Q: The target is a cell entry (Mce) related family protein from Streptomycetaceae: MNANPFNLRVIEEFRANGGAVGGEFAGTPLLLLTTRGARSGELRTTPLVYLPDADGRPHVFALNGGAPVAPAWYHNLRAHPESLRVELGGDAFPARAVEVTDPAEYEELWRRQTAAEPKFAAFRERAGRAIPVVRLERRG

The starting binder is a nanobody: QLQLVESGGGLVQAGGSMRLSCAASGTIFNYVVGWHRQAPGKQRELVAKIVHDYAEYDDSVKGRFTISRDNTKNTVYLQMNSLKVEDTAVYYCAAKLPARDRADYWGQGTQVTVSS

Predicted complex (target, then binder):
């Protein structure tokens, strides 16, 4: 479990309200991603902004707030891809990660995410690295 | 348990306009909401769908129909303009959670009849 008090409060509110989180996240699509630590093996749950495609499949951006290194959840996902779980709305499911590699699809997802959340453009530029975009699909 | 209720159907002359409403009993914020239609003797077909602010349309209605949503009223709308006799059908609202293949919830339908 990630011990960040802010994340813990967001997770609690998310689960209590069927995926709805108010305040600064009102109107923001959020999911909870649970990964297995790459080195520790411990489960960690992270609230993430997601972008749905037309079929509603969620996409998450490995931005780490614009930091020059990828977030821990992306490293964990790569190390233990079989251990992913997603909570979205009132649904919870084991997930499969598909990294978006087609350049046209990748840039369209970025265009849509930036239109929805303009700060993502600044985060992308600040990061100074290629940012993985991961689609999370139900595994069963 | 999400319930969906359609309204706004009826009789309209070709070339006219009509707006359908799909009122949900709870939040639809994370749902993919679609309008489907079924004409007599035909298979049910997706007409339009919306998730958050992203909408897609069947080619047969593109430019004539507009899907929209009001999350504060938990309602999805289908504005239908330049109606044709071929648009005559029962129109159904359906909702699914993301990462699902099929709609989890369906309304009872509302009849739209376009007369020549």
């Amino acid at each position: 479990m990630n011990a960040n008090p802010f994340n813990l409060r967001v997770i609690e509110e998310f689960r209590a309200n069927g995926g709805a989180v108010g305040g600064e996240f009102a109107g923001t699509p959020l999911l909870l991603l649970t990964t297995r630590g790459a080195r520790s093996g411990e489960l960690r749950t992270t609230p993430l902004v997601y972008l749905p495609d037309a079929d509603g499949r969620p996409h998450v951006f490995a931005l780490n707030g614009g930091a020059p290194v990828a977030p821990a959840w992306y490293h964990n996902l790569r190390a233990h891809p079989e251990s992913l779980r997603v909570e979205l709305g009132g649904d919870a499911f084991p997930a499969r990660a598909v990294e978006v590699t087609d350049p046209a699809e990748y840039e369209e997802l970025w265009r849509r995410q930036t239109a929805a959340e303009p700060k993502f453009a600044a985060f992308r530029e600040r990061a100074g690295r290629a940012i993985p975009v991961v689609r999370l699909e139900r595994r069963g | 348990q999400l319930q969906l209720v359609e309204s706004g159907g009826g009789l309209v002359q070709a070339g006219g306009s009509m707006r359908l409403s799909c009122a949900a009993s709870g939040t639809i914020f994370n749902y993919v909401v679609g309008w489907h239609r079924q004409a007599p003797g035909k298979q049910r077909e997706l007409v339009a769908k919306i998730v958050h602010d992203y909408a897609e349309y069947d080619d047969s209605v593109k430019g004539r129909f507009t899907i929209s949503r009001d999350n504060t009223k938990n309602t999805v709308y289908l504005q239908m303009n330049s109606l044709k006799v071929e648009d005559t059908a029962v129109y159904y609202c359906a909702a699914k959670l993301p990462a699902r293949d099929r709609a989890d919830y369906w309304g009872q339908g509302t009849q739209v009849t376009v007369s020549s």

Where do they meet?

A: Numbering each chain sequentially, without an antibody scheme, CDR1 lies by target Pro29 and Tyr50, CDR2 along target Pro52 to Asp55, and CDR3 by target Gly56, Leu88, Asp91 and Arg138. None of these binders has been made or assayed; all structures and outcomes are predictions.

Q: With that nanobody as the template, what does Asn30Gly + Leu97Asp do?

A: Asn30 hydrogen-bonds to target Tyr50 and touches Leu88, while binder Leu97 rests against target Asp91. Computed binding goes down sharply, and no reliable pose emerges. Losing the hydrogen bond and bringing two acids together could both contribute.

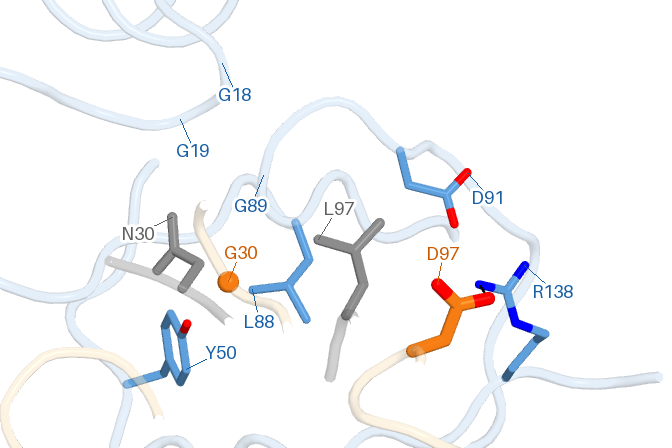
Asn30Gly + Leu97Asp near target Tyr50, Leu88 and Asp91, with old side chains gray, new ones orange and target residues blue. In every panel, a dashed line is a polar contact in that particular model; the discussion ignores those that don't recur across predictions.

Q: What about Asp101Arg?

A: Asp101, in CDR3, has no lasting contact with the target. The ranking is about the same, so the template stays. Arginine finds no partner either, which probably explains why reversing the charge matters little.

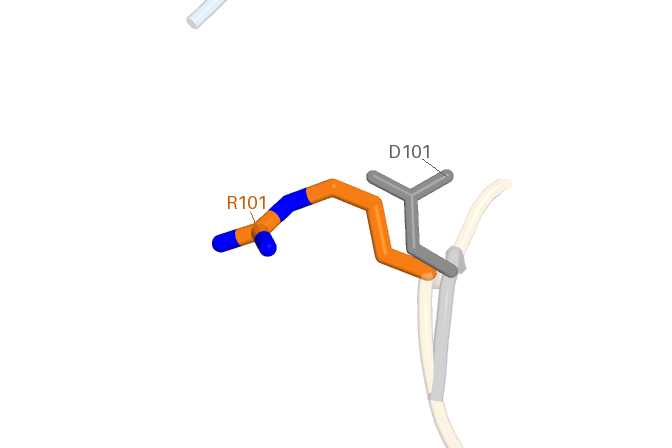
Asp101Arg, with no target residue close enough to draw.

Q: And Phe29Asn + Asn30Ile?

A: Phe29 covers the target's Gly27, Thr28 and Pro29, and Asn30 bonds to target Tyr50. The pair ranks far worse. The binder cannot be placed confidently, perhaps because it gives up both a hydrophobic contact and a hydrogen bond.

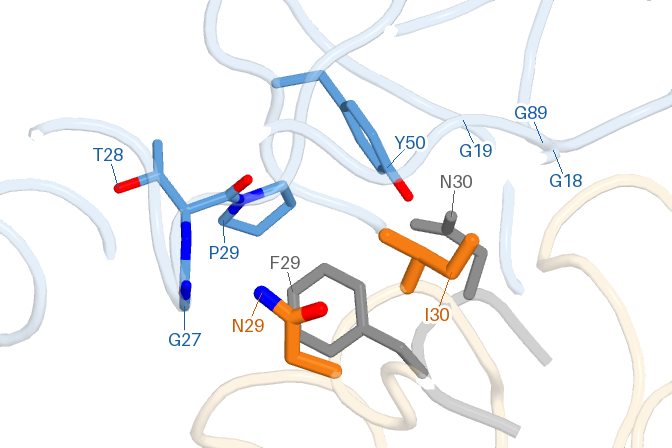
Phe29Asn + Asn30Ile near target Gly27, Thr28, Pro29 and Tyr50.

Q: How does Tyr54Arg fare?

A: Tyr54 leans on target Asp53, Ala54 and Arg112. The mutation is computed to be unfavorable. The pose changes and the new arginine makes no steady contact, possibly because target Arg112 repels it.

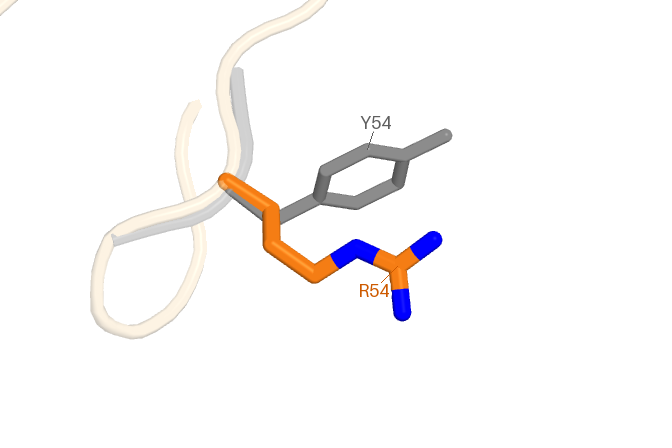
Tyr54Arg, with the old binder laid onto the new pose and no target residue near enough to draw.

Q: What happens with Pro98Val?

A: Pro98, in CDR3, touches target Gly56 and Leu88. Computed binding goes up greatly, making this the template. Valine keeps those contacts and adds target Tyr50 and Pro58. Binder Ala99 also reaches Pro58 and gains a backbone hydrogen bond with target Gly56, while binder His52 trades its bond to Tyr50 for packing. Valine probably fills this hydrophobic patch better and frees the backbone from proline's ring.

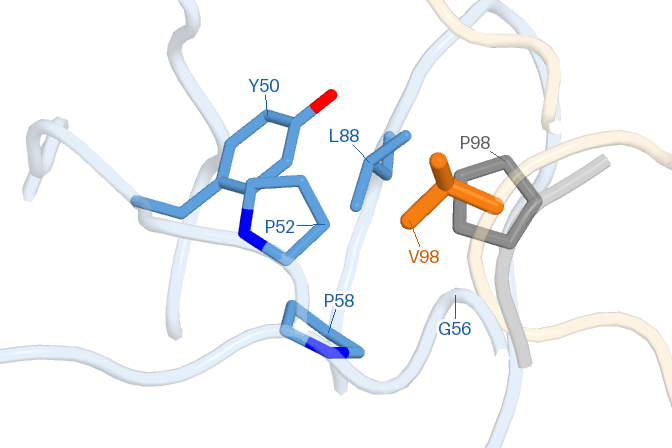
Pro98Val among target Tyr50, Pro52, Gly56, Pro58 and Leu88.

Q: And His52Gln?

A: His52, in CDR2, sits against target Pro29, Tyr50 and Pro52. Computed binding is essentially unchanged, and histidine stays. Glutamine retains both proline contacts, suggesting that touching Tyr50 from here adds little.

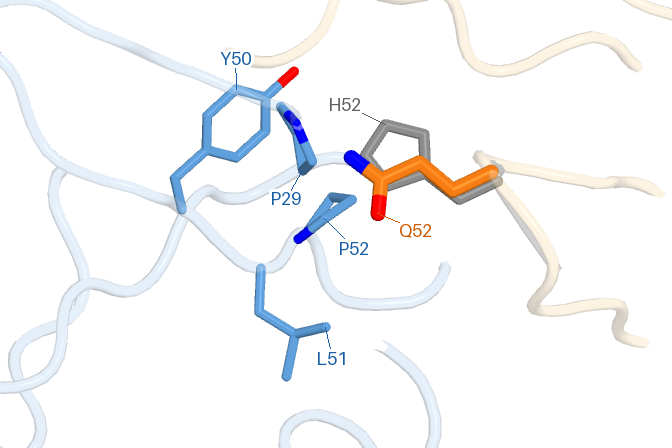
His52Gln beside target Pro29, Tyr50 and Pro52.

Q: What does Val98Asn + Ala99Leu do?

A: Val98 occupies the hydrophobic patch; Ala99 touches target Pro58 and Phe93, its backbone bonding to Gly56 and Arg138. By the model, this variant is much less likely to bind. Asn98 bonds to the target backbone and Leu99 reaches target Arg57 and Glu137, but position 99's backbone bonds disappear, as does binder Lys96's bond to target Asp55. Polarity at 98, bulk at 99 or both may be responsible.

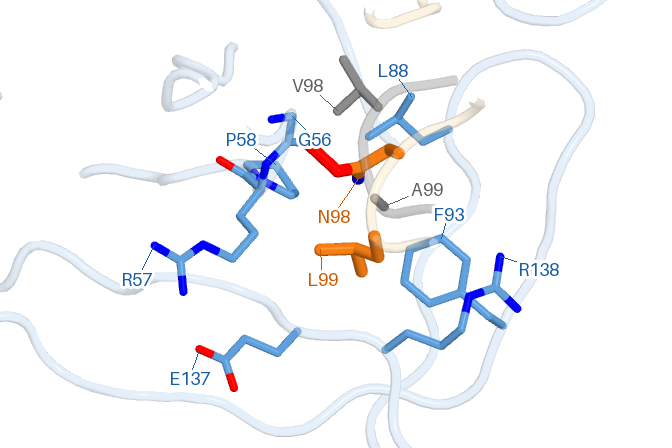
Val98Asn + Ala99Leu near target Gly56, Arg57, Pro58, Phe93 and Arg138.

Q: What about Ala99Gly?

A: Alanine brings those same backbone bonds and its packing on target Pro58 and Phe93. Glycine ranks better and joins the template. The packing goes but both bonds remain, so the loop may settle more comfortably without a side chain here.

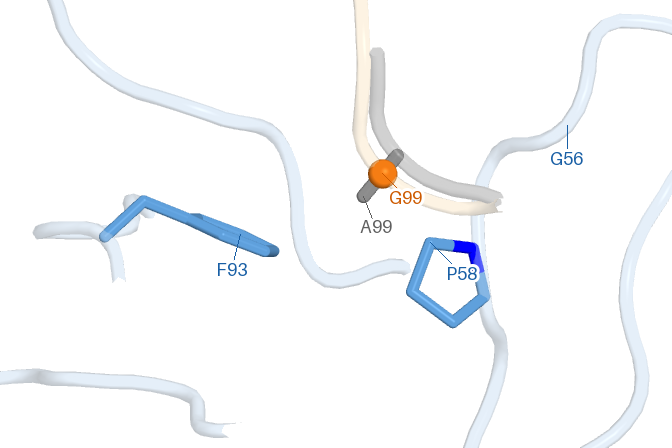
Ala99Gly beside target Gly56, Pro58 and Phe93.

Q: And Gly99Asn?

A: Gly99 holds target Gly56 and Arg138 through its backbone alone. Asparagine is far inferior by the score. It still bonds to both and touches target Phe93, but binder Val98 loses target Tyr50, Pro52 and Pro58. The added side chain seems to displace its neighbor.

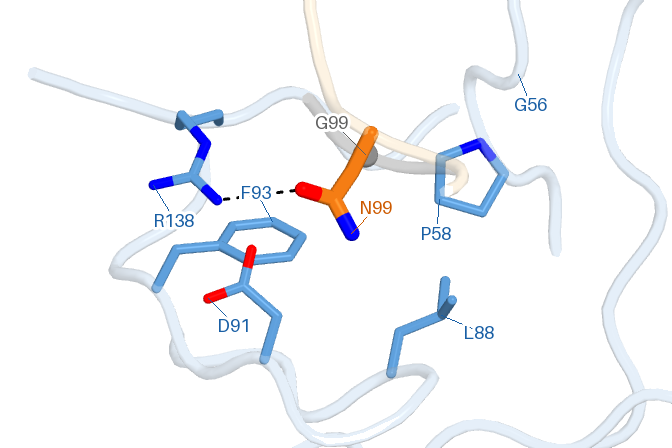
Gly99Asn near target Gly56, Pro58, Phe93 and Arg138.

Q: How does the trial of Phe29Tyr + Val98Ala go?

A: Phe29 covers target Gly27 to Pro29, and Val98 now touches target Tyr50, Pro52, Pro58 and Leu88. Computed binding drops steeply. Tyr29 only grazes target Pro29. Ala98 meets target Gly56 and Arg138 instead of the patch, and binder Gly99 loses its Gly56 bond. Poorer packing at either position could explain it.

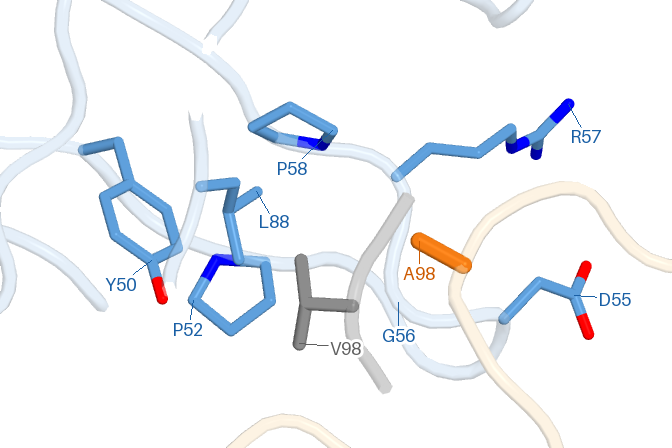
Val98Ala among target Tyr50, Pro52, Gly56, Pro58 and Leu88.

Q: What about Asn30Ser + Glu56Met?

A: Asn30 bonds to target Tyr50, and Glu56, in CDR2, touches target Ala54. Together the mutations are computed to be strongly unfavorable. Methionine keeps the Ala54 contact, while serine merely brushes target Tyr50, Leu88 and Gly89. Serine may be too short for the bond, though its effect is not isolated.

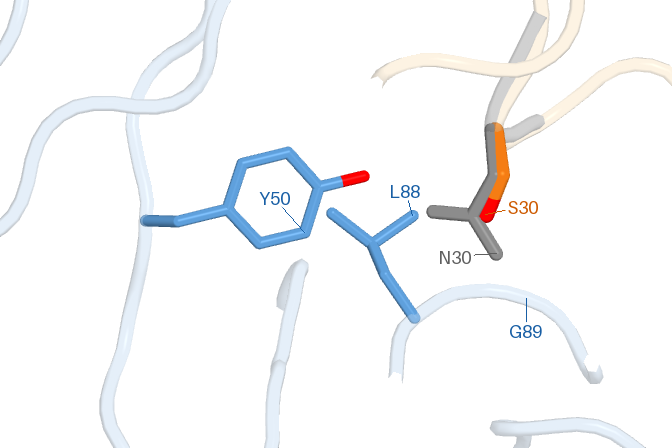
Asn30Ser beside target Tyr50, Leu88 and Gly89.

Q: And Val51Ile + Leu97Ile?

A: Val51, in CDR2, rests on target Pro52, and Leu97 on target Gly89 and Asp91. This trial ranks far worse. Ile51 keeps its contact, but Ile97 hardly reaches the target. Branching nearer the backbone may fit poorly at 97, although the contacts do not fully explain so large a drop.

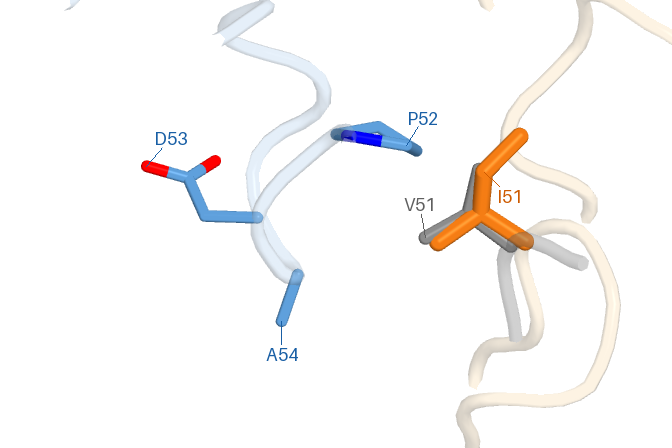
Val51Ile beside target Pro52, Asp53 and Ala54.

Q: What does Leu97Tyr + Val98Gln do?

A: Leu97 lies against target Gly89 and Asp91, with Val98 in the hydrophobic patch. The variant is inferior by the score. Tyr97 hydrogen-bonds to the backbone of target Leu88 and Gly90, and Gln98 to target Tyr50. However, binder Asn30 loses its own Tyr50 bond and Phe29 loses some packing, so the new bonds appear to come at CDR1's expense.

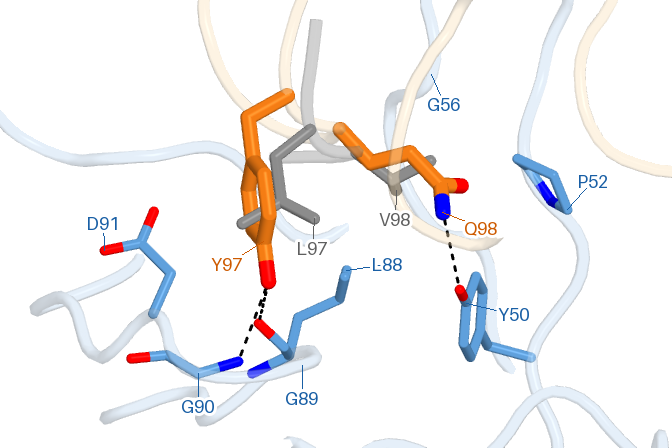
Leu97Tyr + Val98Gln near target Tyr50, Leu88, Gly90 and Asp91.

Q: And Val51Gly + Lys96Trp?

A: Val51 touches target Pro52, and Lys96, in CDR3, bonds to the backbone of target Asp55. Binding becomes far less likely, by the model, with no dependable pose. Glycine removes a packing side chain and tryptophan replaces a flexible hydrogen-bond donor with a bulky ring; either could be the cause.

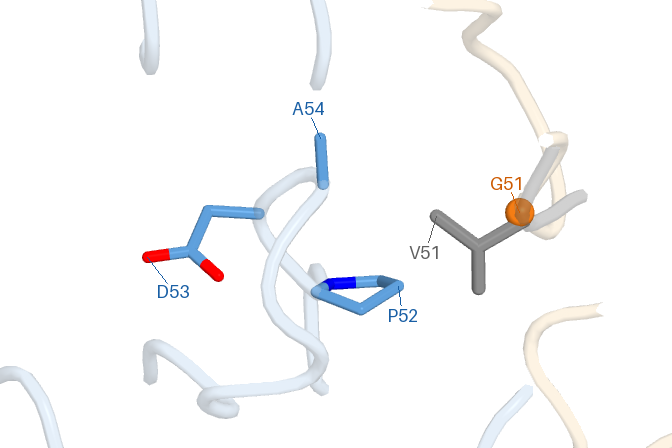
Val51Gly, laid onto the earlier design's pose, beside target Pro52, Asp53 and Ala54.

Q: What about Phe29Leu + Tyr54Leu?

A: Phe29 covers target Gly27 to Pro29, and Tyr54 now touches target Ala54 and Arg112. The pair is superior by the score and enters the template. Both leucines keep those contacts, and Leu54 adds target Asp53. The binder's own Asp53 gains contact with target Arg112, while binder His52 leaves target Pro29 and Tyr50 for Leu51. Smaller hydrophobic side chains may let the loops seat better, but neither mutation can be credited alone.

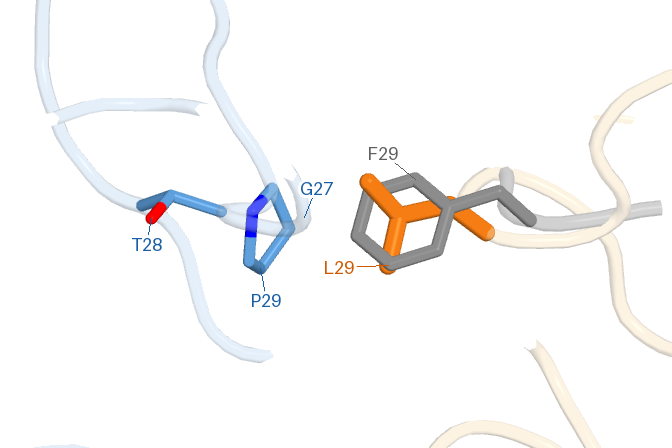
Phe29Leu against target Gly27, Thr28 and Pro29.

Q: How does Gly99Trp fare?

A: Gly99 makes its backbone bonds to target Gly56 and Arg138. Computed binding goes far down. Tryptophan spreads over target Pro58, Phe93 and Leu136 to Arg138, but both bonds vanish, and binder Lys49 and Lys96 lose target Asp55. Its bulk probably pries the binder from that loop.

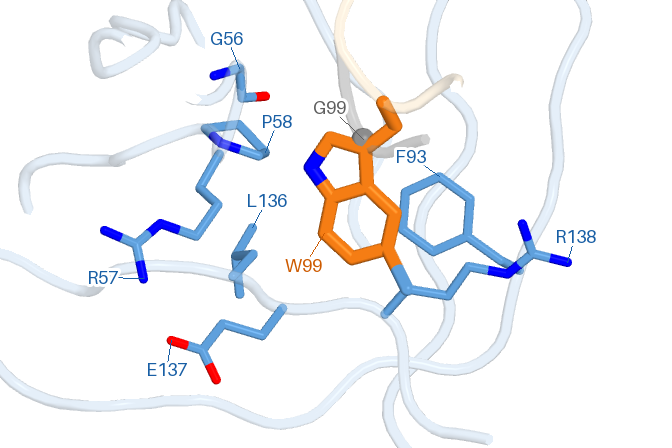
Gly99Trp near target Gly56, Pro58, Phe93 and Arg138.

Q: Which design is best overall?

A: The one carrying Phe29Leu + Tyr54Leu + Pro98Val + Ala99Gly, which ranks far better than the start and has a confidently predicted interface: QLQLVESGGGLVQAGGSMRLSCAASGTILNYVVGWHRQAPGKQRELVAKIVHDLAEYDDSVKGRFTISRDNTKNTVYLQMNSLKVEDTAVYYCAAKLVGRDRADYWGQGTQVTVSS

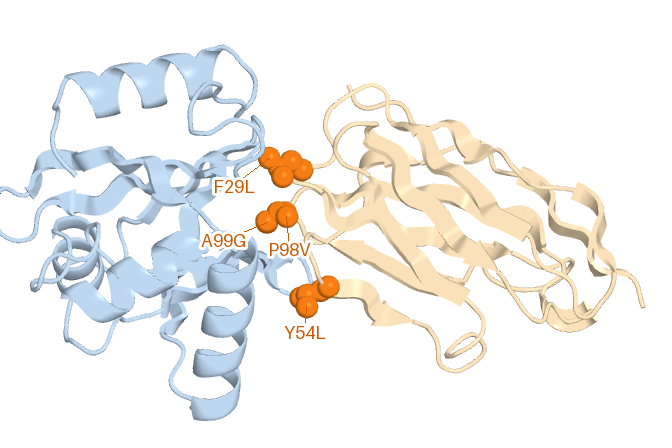
The final complex, with the target pale blue, the binder pale orange and side chains that differ from the start as orange spheres.

Q: What does this target want from a binder?

A: The predictions most clearly favor valine at binder position 98, against target Tyr50, Pro52, Pro58 and Leu88, and glycine at 99, whose backbone bonds to target Gly56 and Arg138. With less certainty, since the mutations come in pairs, they favor leucines at 29, 54 and 97, valine at 51, and asparagine at 30 for target Tyr50.

Around these, binder Lys49 and Lys96 hold target Asp55, while binder Asp53 and Arg100 form salt bridges with target Arg112 and Asp91, respectively; no trial isolates their worth. The predictions disfavor larger side chains at 99 and arginine at 54, and probably polar or undersized residues at 98. Extra contacts tend not to pay when they disturb the existing packing and backbone bonds.